The target was 2-dehydro-3-deoxy-6-phosphogalactonate aldolase from Lentisphaerota. Its binding site was made up mostly of loops, with a few helical residues, and presented a mix of nonpolar, polar and charged side chains.

Target sequence: MKSFEECLKECPLVAILRGITPGEVEDVCDVLYESGVRLLEITLNTSDALECIDIAVRHAGNRMRIGAGTVLTPDDVVRVHGHGGSFIISPNTDVSVIRKTRELGMISMPGFFSPSEAFTAMAAGATYLKLFPAGSLGASYVKDLKAVIKTPIFAVGGVNKDNLASFMKVCIGAGIGSFFYKPGKTLAEIRAGADEMIAVLRDGK

The starting design was a 75-residue minibinder with this sequence: NFGLSPEMTFEELVRAFRERLAEFEDIFDSTPDFTLPGGRPGPTPADKEAALPRFAEFWARFNEVEEEVRERARQ

Here is the predicted structure of the unmutated complex.
Amino acid sequence: MKSFEECLKECPLVAILRGITPGEVEDVCDVLYESGVRLLEITLNTSDALECIDIAVRHAGNRMRIGAGTVLTPDDVVRVHGHGGSFIISPNTDVSVIRKTRELGMISMPGFFSPSEAFTAMAAGATYLKLFPAGSLGASYVKDLKAVIKTPIFAVGGVNKDNLASFMKVCIGAGIGSFFYKPGKTLAEIRAGADEMIAVLRDGK
Amino acid sequence: NFGLSPEMTFEELVRAFRERLAEFEDIFDSTPDFTLPGGRPGPTPADKEAALPRFAEFWARFNEVEEEVRERARQ
């Protein structure tokens, strides 16, 4: 079974599966895997999110890492853990969520907006940091932050084919949402988007 | 105030925050070429730039309310 770090080394992109349904999960996992994606985030504002996590872990957990996004409470962390999720991405800097995540041996990637929030997250034991909305803040903002922030940063929110290369120069990874998946996309459309983003990633290095 | 109030229970606060957060996530995560229902274009870079100060206000409001709710729970 591959670790989060091994998956990240193979492909530093997290596919954010907002609004996915249980019936789609296995096929979407396969398409994204075949394109090179190794990290899947299922957002908890998705209907049936915990069921979707369970299906993804059972189907693809031996070759991909499955985590949850939009995790706002310690109880949500416990529920994700119980369904086999192995990383927690939260939209805000909530110490109780970070600590519960670490207590259960999971990867913690809390959101931050300001340097003070990043330091709060680091002090609470965050494994990675999520900058949101990265596209609007810019890769230069990340470069400036790295003068004092040593914890690796994922760029999330508005990362696209035009700015991915810039973010990858300063970030350890990126979260990609609707370009990879949104409700109503066909498997062919999902594959095409994933292949395109992976090609951009490879060309930028 | 973004529909966030210090009189809320913690459960109410989480629900309200999650709902409003989803709106901002839709704005910032949407691709520039996305067409909304009814043929409307999706968020442009200018729309996202305009949303950024409102998101910062939302974030500040949540932090304020969360601290007040947590302080009440300590009593």

All structures and binding outcomes described here came from computational prediction, and none was measured.

In the starting model, binder helix 1 ran from target Leu72 and Thr73, past Arg18 and Phe132, to the target loops bearing Gly158 and Ser178. Helix 2 ran back from target Pro133 and Leu137, over Phe113, to Asn92 and Asp94. Each mutant was made from, and compared with, the best design up to that point, called the template.

Ala56Leu enlarged a helix 2 residue that rested against target Phe113. In silico, the mutation raised affinity for the target, and it was carried forward. Leu56 lay against the same ring, while binder Leu52 lost its contact with it and binder Trp59 gained one with target Phe112. The larger aliphatic side chain probably covered the aromatic surface more fully than a methyl group could.

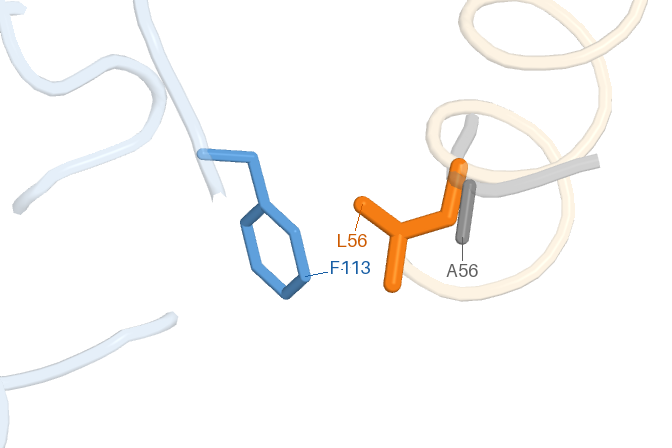
Ala56Leu beside target Phe113, with the old side chain in gray, the new one in orange and target residues in blue. Only one of the repeated predictions is pictured each time, with dashes for its possible hydrogen bonds; the text counts only contacts that most of the models share.

Trp59Ile replaced a helix 2 indole that contacted target Pro91, Asn92, Gly111 and Phe112 and hydrogen bonded to Glu117. With the template as reference, predicted affinity increased, and the mutation was kept. Ile59 only grazed Pro91 and Asn92, but binder Asn63 gained a hydrogen bond to Asn92. Binder Val14 and Phe34 lost contact with target Leu72 and Lys182, respectively. The smaller side chain may have let the helix settle better, although the contacts, mostly losses, did not clearly explain the gain.

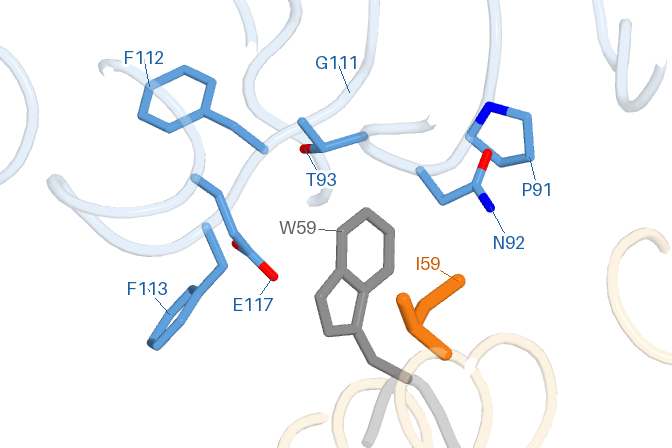
Trp59Ile among target Pro91, Asn92, Gly111, Phe112 and Glu117.

Glu66Met removed a helix 2 carboxylate that sat close to another, that of target Asp94. In the model, this mutation strongly favored binding, and the mutant became the template. Met66 made only glancing contact with target Leu72 and Asp94, so the large benefit probably owed more to relief of charge repulsion than to new packing.

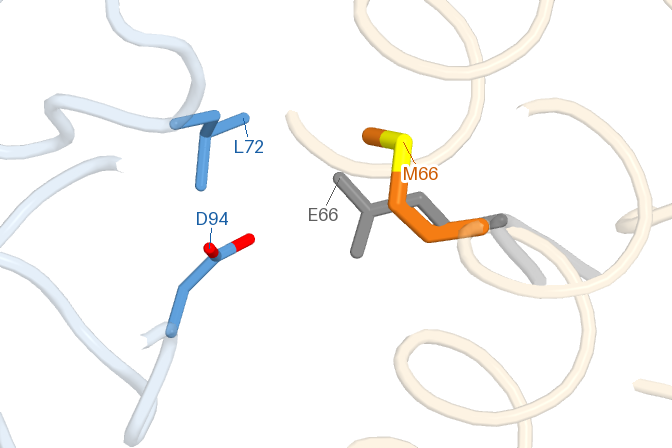
Glu66Met near target Leu72 and Asp94.

Arg70Glu reversed the charge of a helix 2 residue that formed a salt bridge with target Asp94 and a hydrogen bond with Ser96. Predicted affinity for this mutant went down sharply, and Arg70 was retained. Both interactions were gone, and Glu70 placed a negative charge near Asp94. Together with the result at position 66, this suggested that acidic side chains were poorly tolerated around that aspartate.

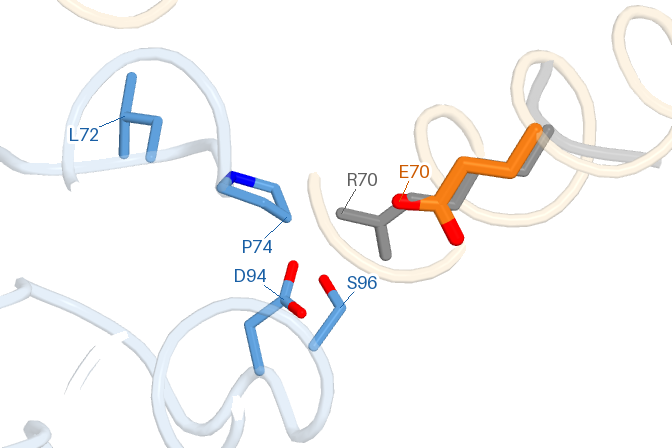
Arg70Glu with target Leu72, Pro74, Asp94 and Ser96.

Phe62Asn put a small amide in place of a helix 2 ring that lay against target Leu72 and Asn92. Introduced into the template, it was a predicted setback for binding and was not kept. Asn62 scarcely reached Asn92, and binder Asn63 lost its hydrogen bond to that residue. Binder Arg18 also lost contact with target Leu44 and the Thr70 backbone, although binder Val14 gained contact with target Thr73. The ring probably both covered nonpolar surface and steadied the surrounding interactions.

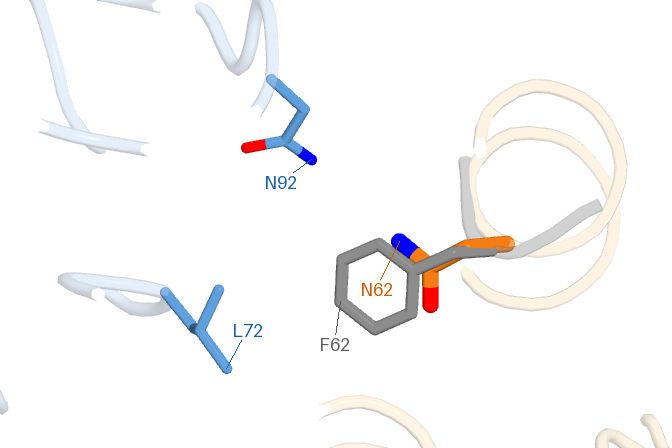
Phe62Asn next to target Leu72 and Asn92.

Phe10Glu altered a helix 1 residue that had touched target Thr73 in the starting design but had no consistent target contact in the template. The mutant was predicted to bind more avidly than the template and took its place. Glu10 packed against Thr73, and binder Arg70 gained a hydrogen bond to the backbone of target Leu72. A polar side chain may have suited this edge of the interface better than a ring with little to pack against.

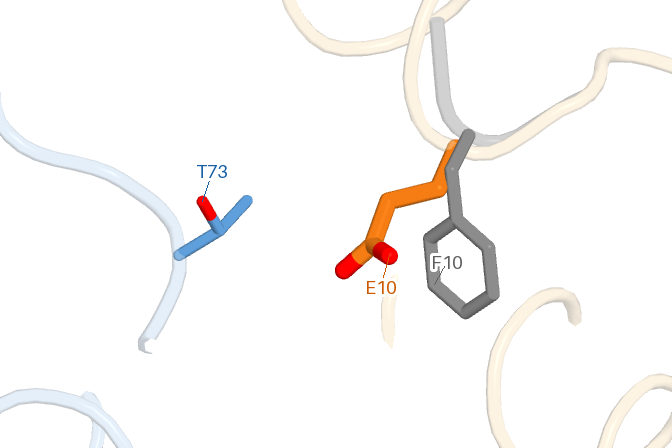
Phe10Glu beside target Thr73.

Val14Gly removed a helix 1 side chain that, in this template, again touched target Leu72. In silico, the mutation did not appreciably alter affinity, and it was not adopted. Gly14 barely met Leu72, while binder Asp29 gained a hydrogen bond to the backbone of target Gly158 and binder Phe34 regained contact with target Lys182. Either the valine contributed little or these distant gains offset its loss.

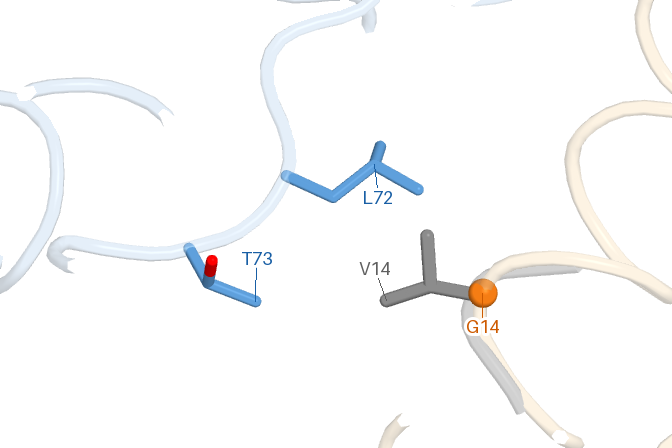
Val14Gly near target Leu72 and Thr73.

Arg18Glu reversed a charge on binder helix 1, where the arginine contacted target Leu44, Asn45, Thr70 and Leu72, hydrogen bonded to the Thr70 backbone and formed a salt bridge with Asp76. Computed affinity was maintained relative to the template, which stayed in place. Glu18 kept only the contact with Asn45. The contacts did not explain why so extensive a loss was tolerated.

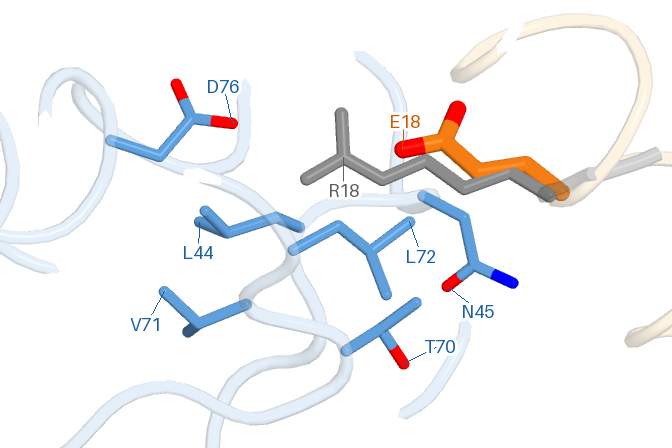
Binder mutation Arg18Glu among target Leu44, Asn45, Thr70, Leu72 and Asp76.

Phe28Leu trimmed a helix 1 residue that packed against target Phe132, Pro133 and Ser136 and shared a main-chain hydrogen bond with Gly158. The mutation had a neutral influence on modelled binding and was set aside. Leu28 retained only Phe132 and Pro133, but binder Asp29 picked up target Gly157 and the Gly158 backbone, and binder Phe34 touched target Lys182. An aliphatic side chain therefore seemed sufficient for this nonpolar patch.

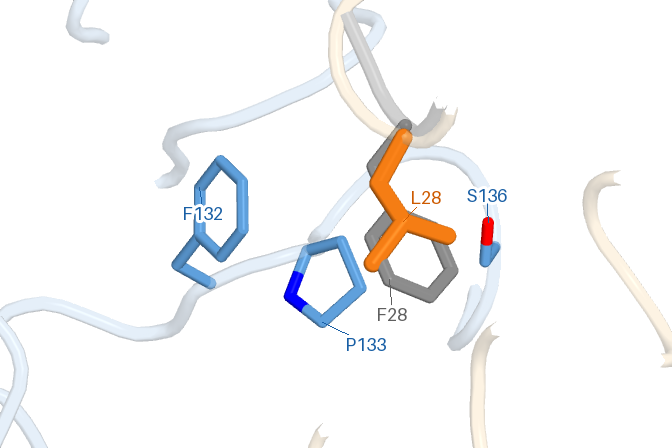
Phe28Leu against target Phe132, Pro133 and Ser136.

Leu56Phe placed an aromatic ring at the helix 2 position that covered target Phe113. Predicted affinity for the mutant stayed about the same, and Leu56 remained. Phe56 contacted Phe113 and also reached target Leu137. Since leucine had outperformed alanine, the benefit of nonpolar bulk here appeared to level off at about the size of leucine.

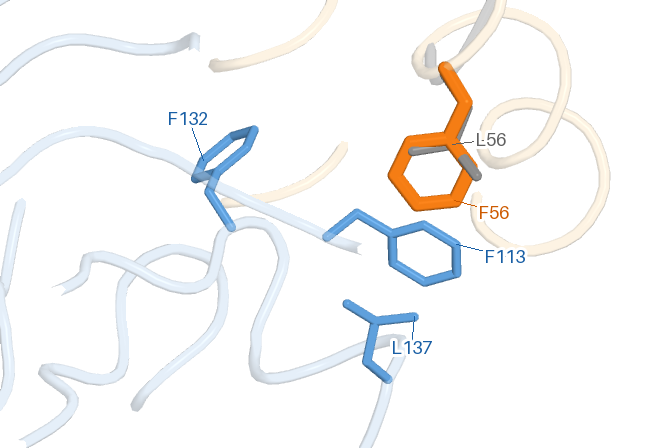
Leu56Phe with target Phe113, Phe132 and Leu137.

Asp29Ser shortened a helix 1 residue that formed a salt bridge with target Arg18 and hydrogen bonds with Ser178. In this binder it was a neutral change for predicted binding and was not carried forward. Ser29 lost those interactions and only brushed target Phe132, Gly157 and Gly158, and binder Glu25 no longer packed against target Arg18. The aspartate's polar bonds may have done little more than repay the cost of displacing water.

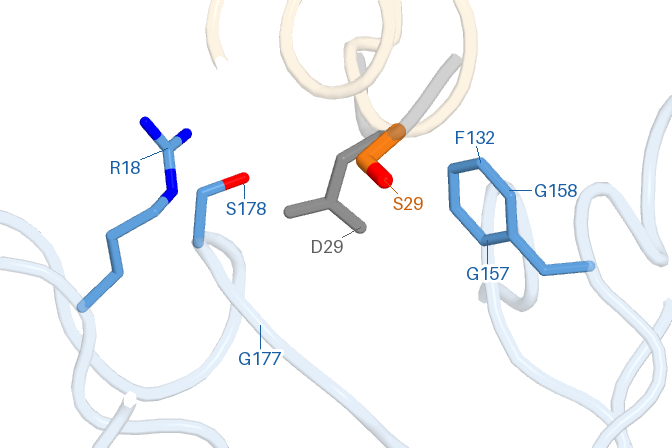
Asp29Ser near target Arg18, Phe132, Gly157, Gly158 and Ser178.

Ala22Asp added a carboxylate to helix 1 where alanine lightly touched target Asn45. The mutant was expected to bind about as avidly as the template, which was left unchanged. Asp22 formed a salt bridge with target Arg18 and a hydrogen bond with Asn45, and binder Asp29 bonded to the backbone of target Gly158. Because binder Glu25 and Asp29 already paired with that arginine, a further acid may have had little to add.

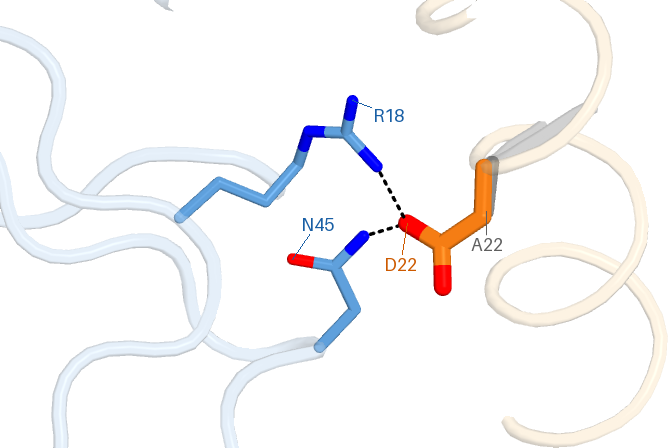
Ala22Asp beside target Arg18 and Asn45.

Asp29Glu lengthened the side chain that engaged target Arg18 and Ser178 while preserving its charge. In silico, affinity was essentially unaltered, and Asp29 was retained. Glu29 packed against target Gly157 but made neither the salt bridge nor the hydrogen bonds. As with serine, the result suggested that the exact polar network at this position was dispensable.

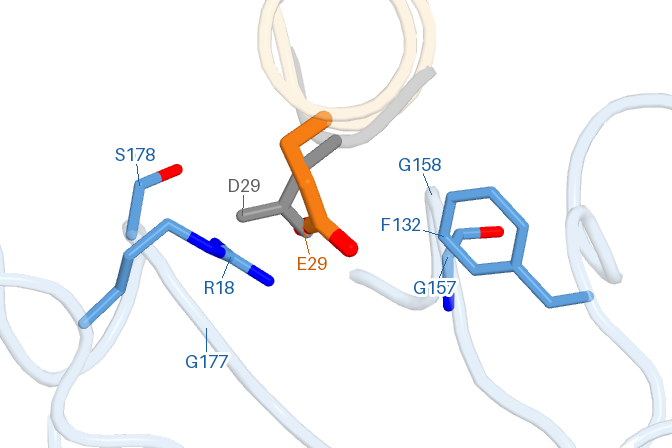
Asp29Glu with target Arg18, Gly157, Gly158, Gly177 and Ser178.

Arg18Gln neutralized the binder arginine that spanned target Leu44, Asn45, Thr70 and Leu72 and paired with Asp76. Predicted affinity was maintained at about the template's level, and the mutation was not kept. Gln18 touched only Asn45, while binder Asp29 gained a hydrogen bond to the backbone of target Gly158. Positive, neutral and negative residues thus fared alike here, perhaps because ordering a long, flexible arginine cost about as much as its contacts returned.

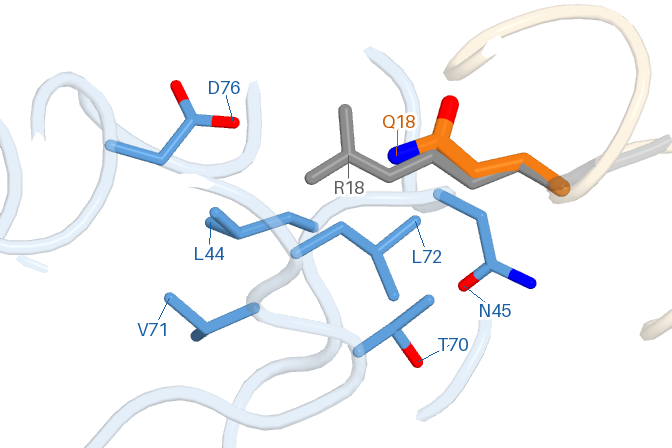
Binder mutation Arg18Gln among target Leu44, Asn45, Thr70, Leu72 and Asp76.

Glu25Gln removed the charge from a helix 1 residue that lay along target Arg18 and formed a salt bridge with it. The modelled influence on binding was neutral, and the template kept Glu25. Gln25 still packed against the arginine and gained a hydrogen bond to target Asn45, which may have compensated for the lost ion pair.

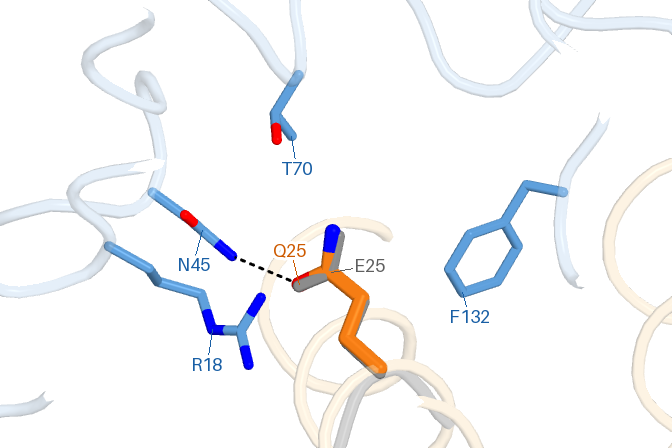
Glu25Gln near target Arg18, Asn45, Thr70 and Phe132.

Leu52Val shortened a helix 2 side chain that rested on target Pro133 and Leu137. Predicted affinity stayed about the same, and the mutation was not adopted. Val52 only skimmed target Pro133, Ser136 and Leu137, and binder Phe28 lost its contact with Ser136. Close packing at this end of the site apparently contributed little.

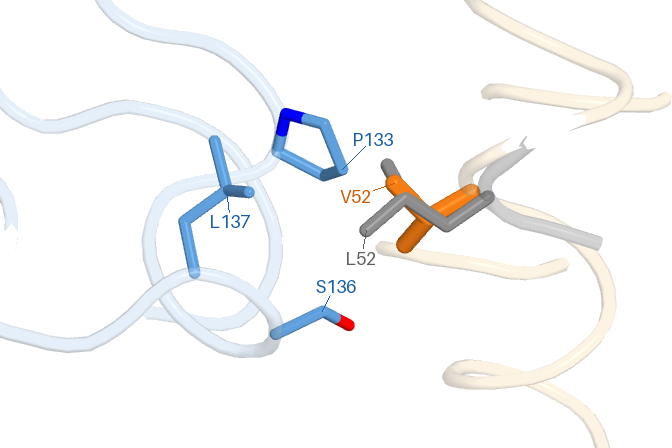
Leu52Val next to target Pro133, Ser136 and Leu137.

The best design overall was Phe10Glu/Ala56Leu/Trp59Ile/Glu66Met. It was predicted to bind far better than the starting design, and its interface was modelled with confidence.

Final sequence: NFGLSPEMTEEELVRAFRERLAEFEDIFDSTPDFTLPGGRPGPTPADKEAALPRFLEFIARFNEVMEEVRERARQ

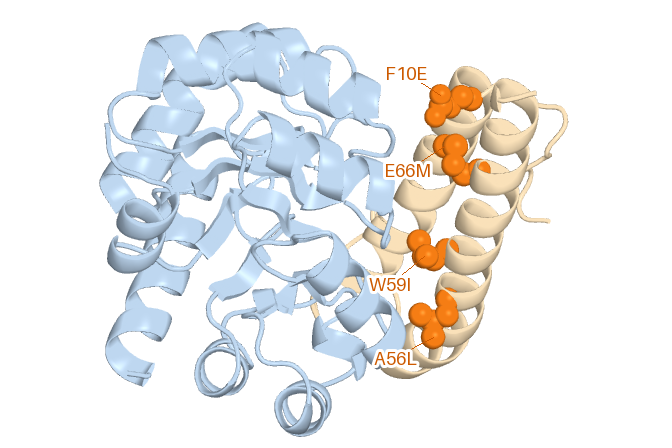
The final complex, with the target in pale blue, the binder in pale orange and the side chains of Phe10Glu/Ala56Leu/Trp59Ile/Glu66Met as orange spheres.

Taken together, the predictions placed most of the weight on binder helix 2, above all on the charges facing target Asp94. They favored arginine at position 70 and an uncharged residue such as methionine at 66. They also favored phenylalanine at 62 over target Leu72 and Asn92, leucine or phenylalanine at 56 against target Phe113, and the more compact isoleucine at 59, with binder Asn63 hydrogen bonded to target Asn92.

On helix 1, the predictions favored glutamate over phenylalanine at position 10 and accepted either leucine or phenylalanine at 28 against target Phe132 and Pro133. Binder positions 14, 18, 22, 25 and 29, like 52 on helix 2, tolerated the substitutions tried, though only one at a time, and salt bridges to target Arg18 or Asp76 could be altered with little predicted effect. Binder Phe17, Leu21 and Phe55 made nonpolar contacts but were not varied. The features to avoid, according to the predictions, were a small polar residue at 62, too little bulk at 56, tryptophan at 59 and, most of all, a carboxylate near target Asp94.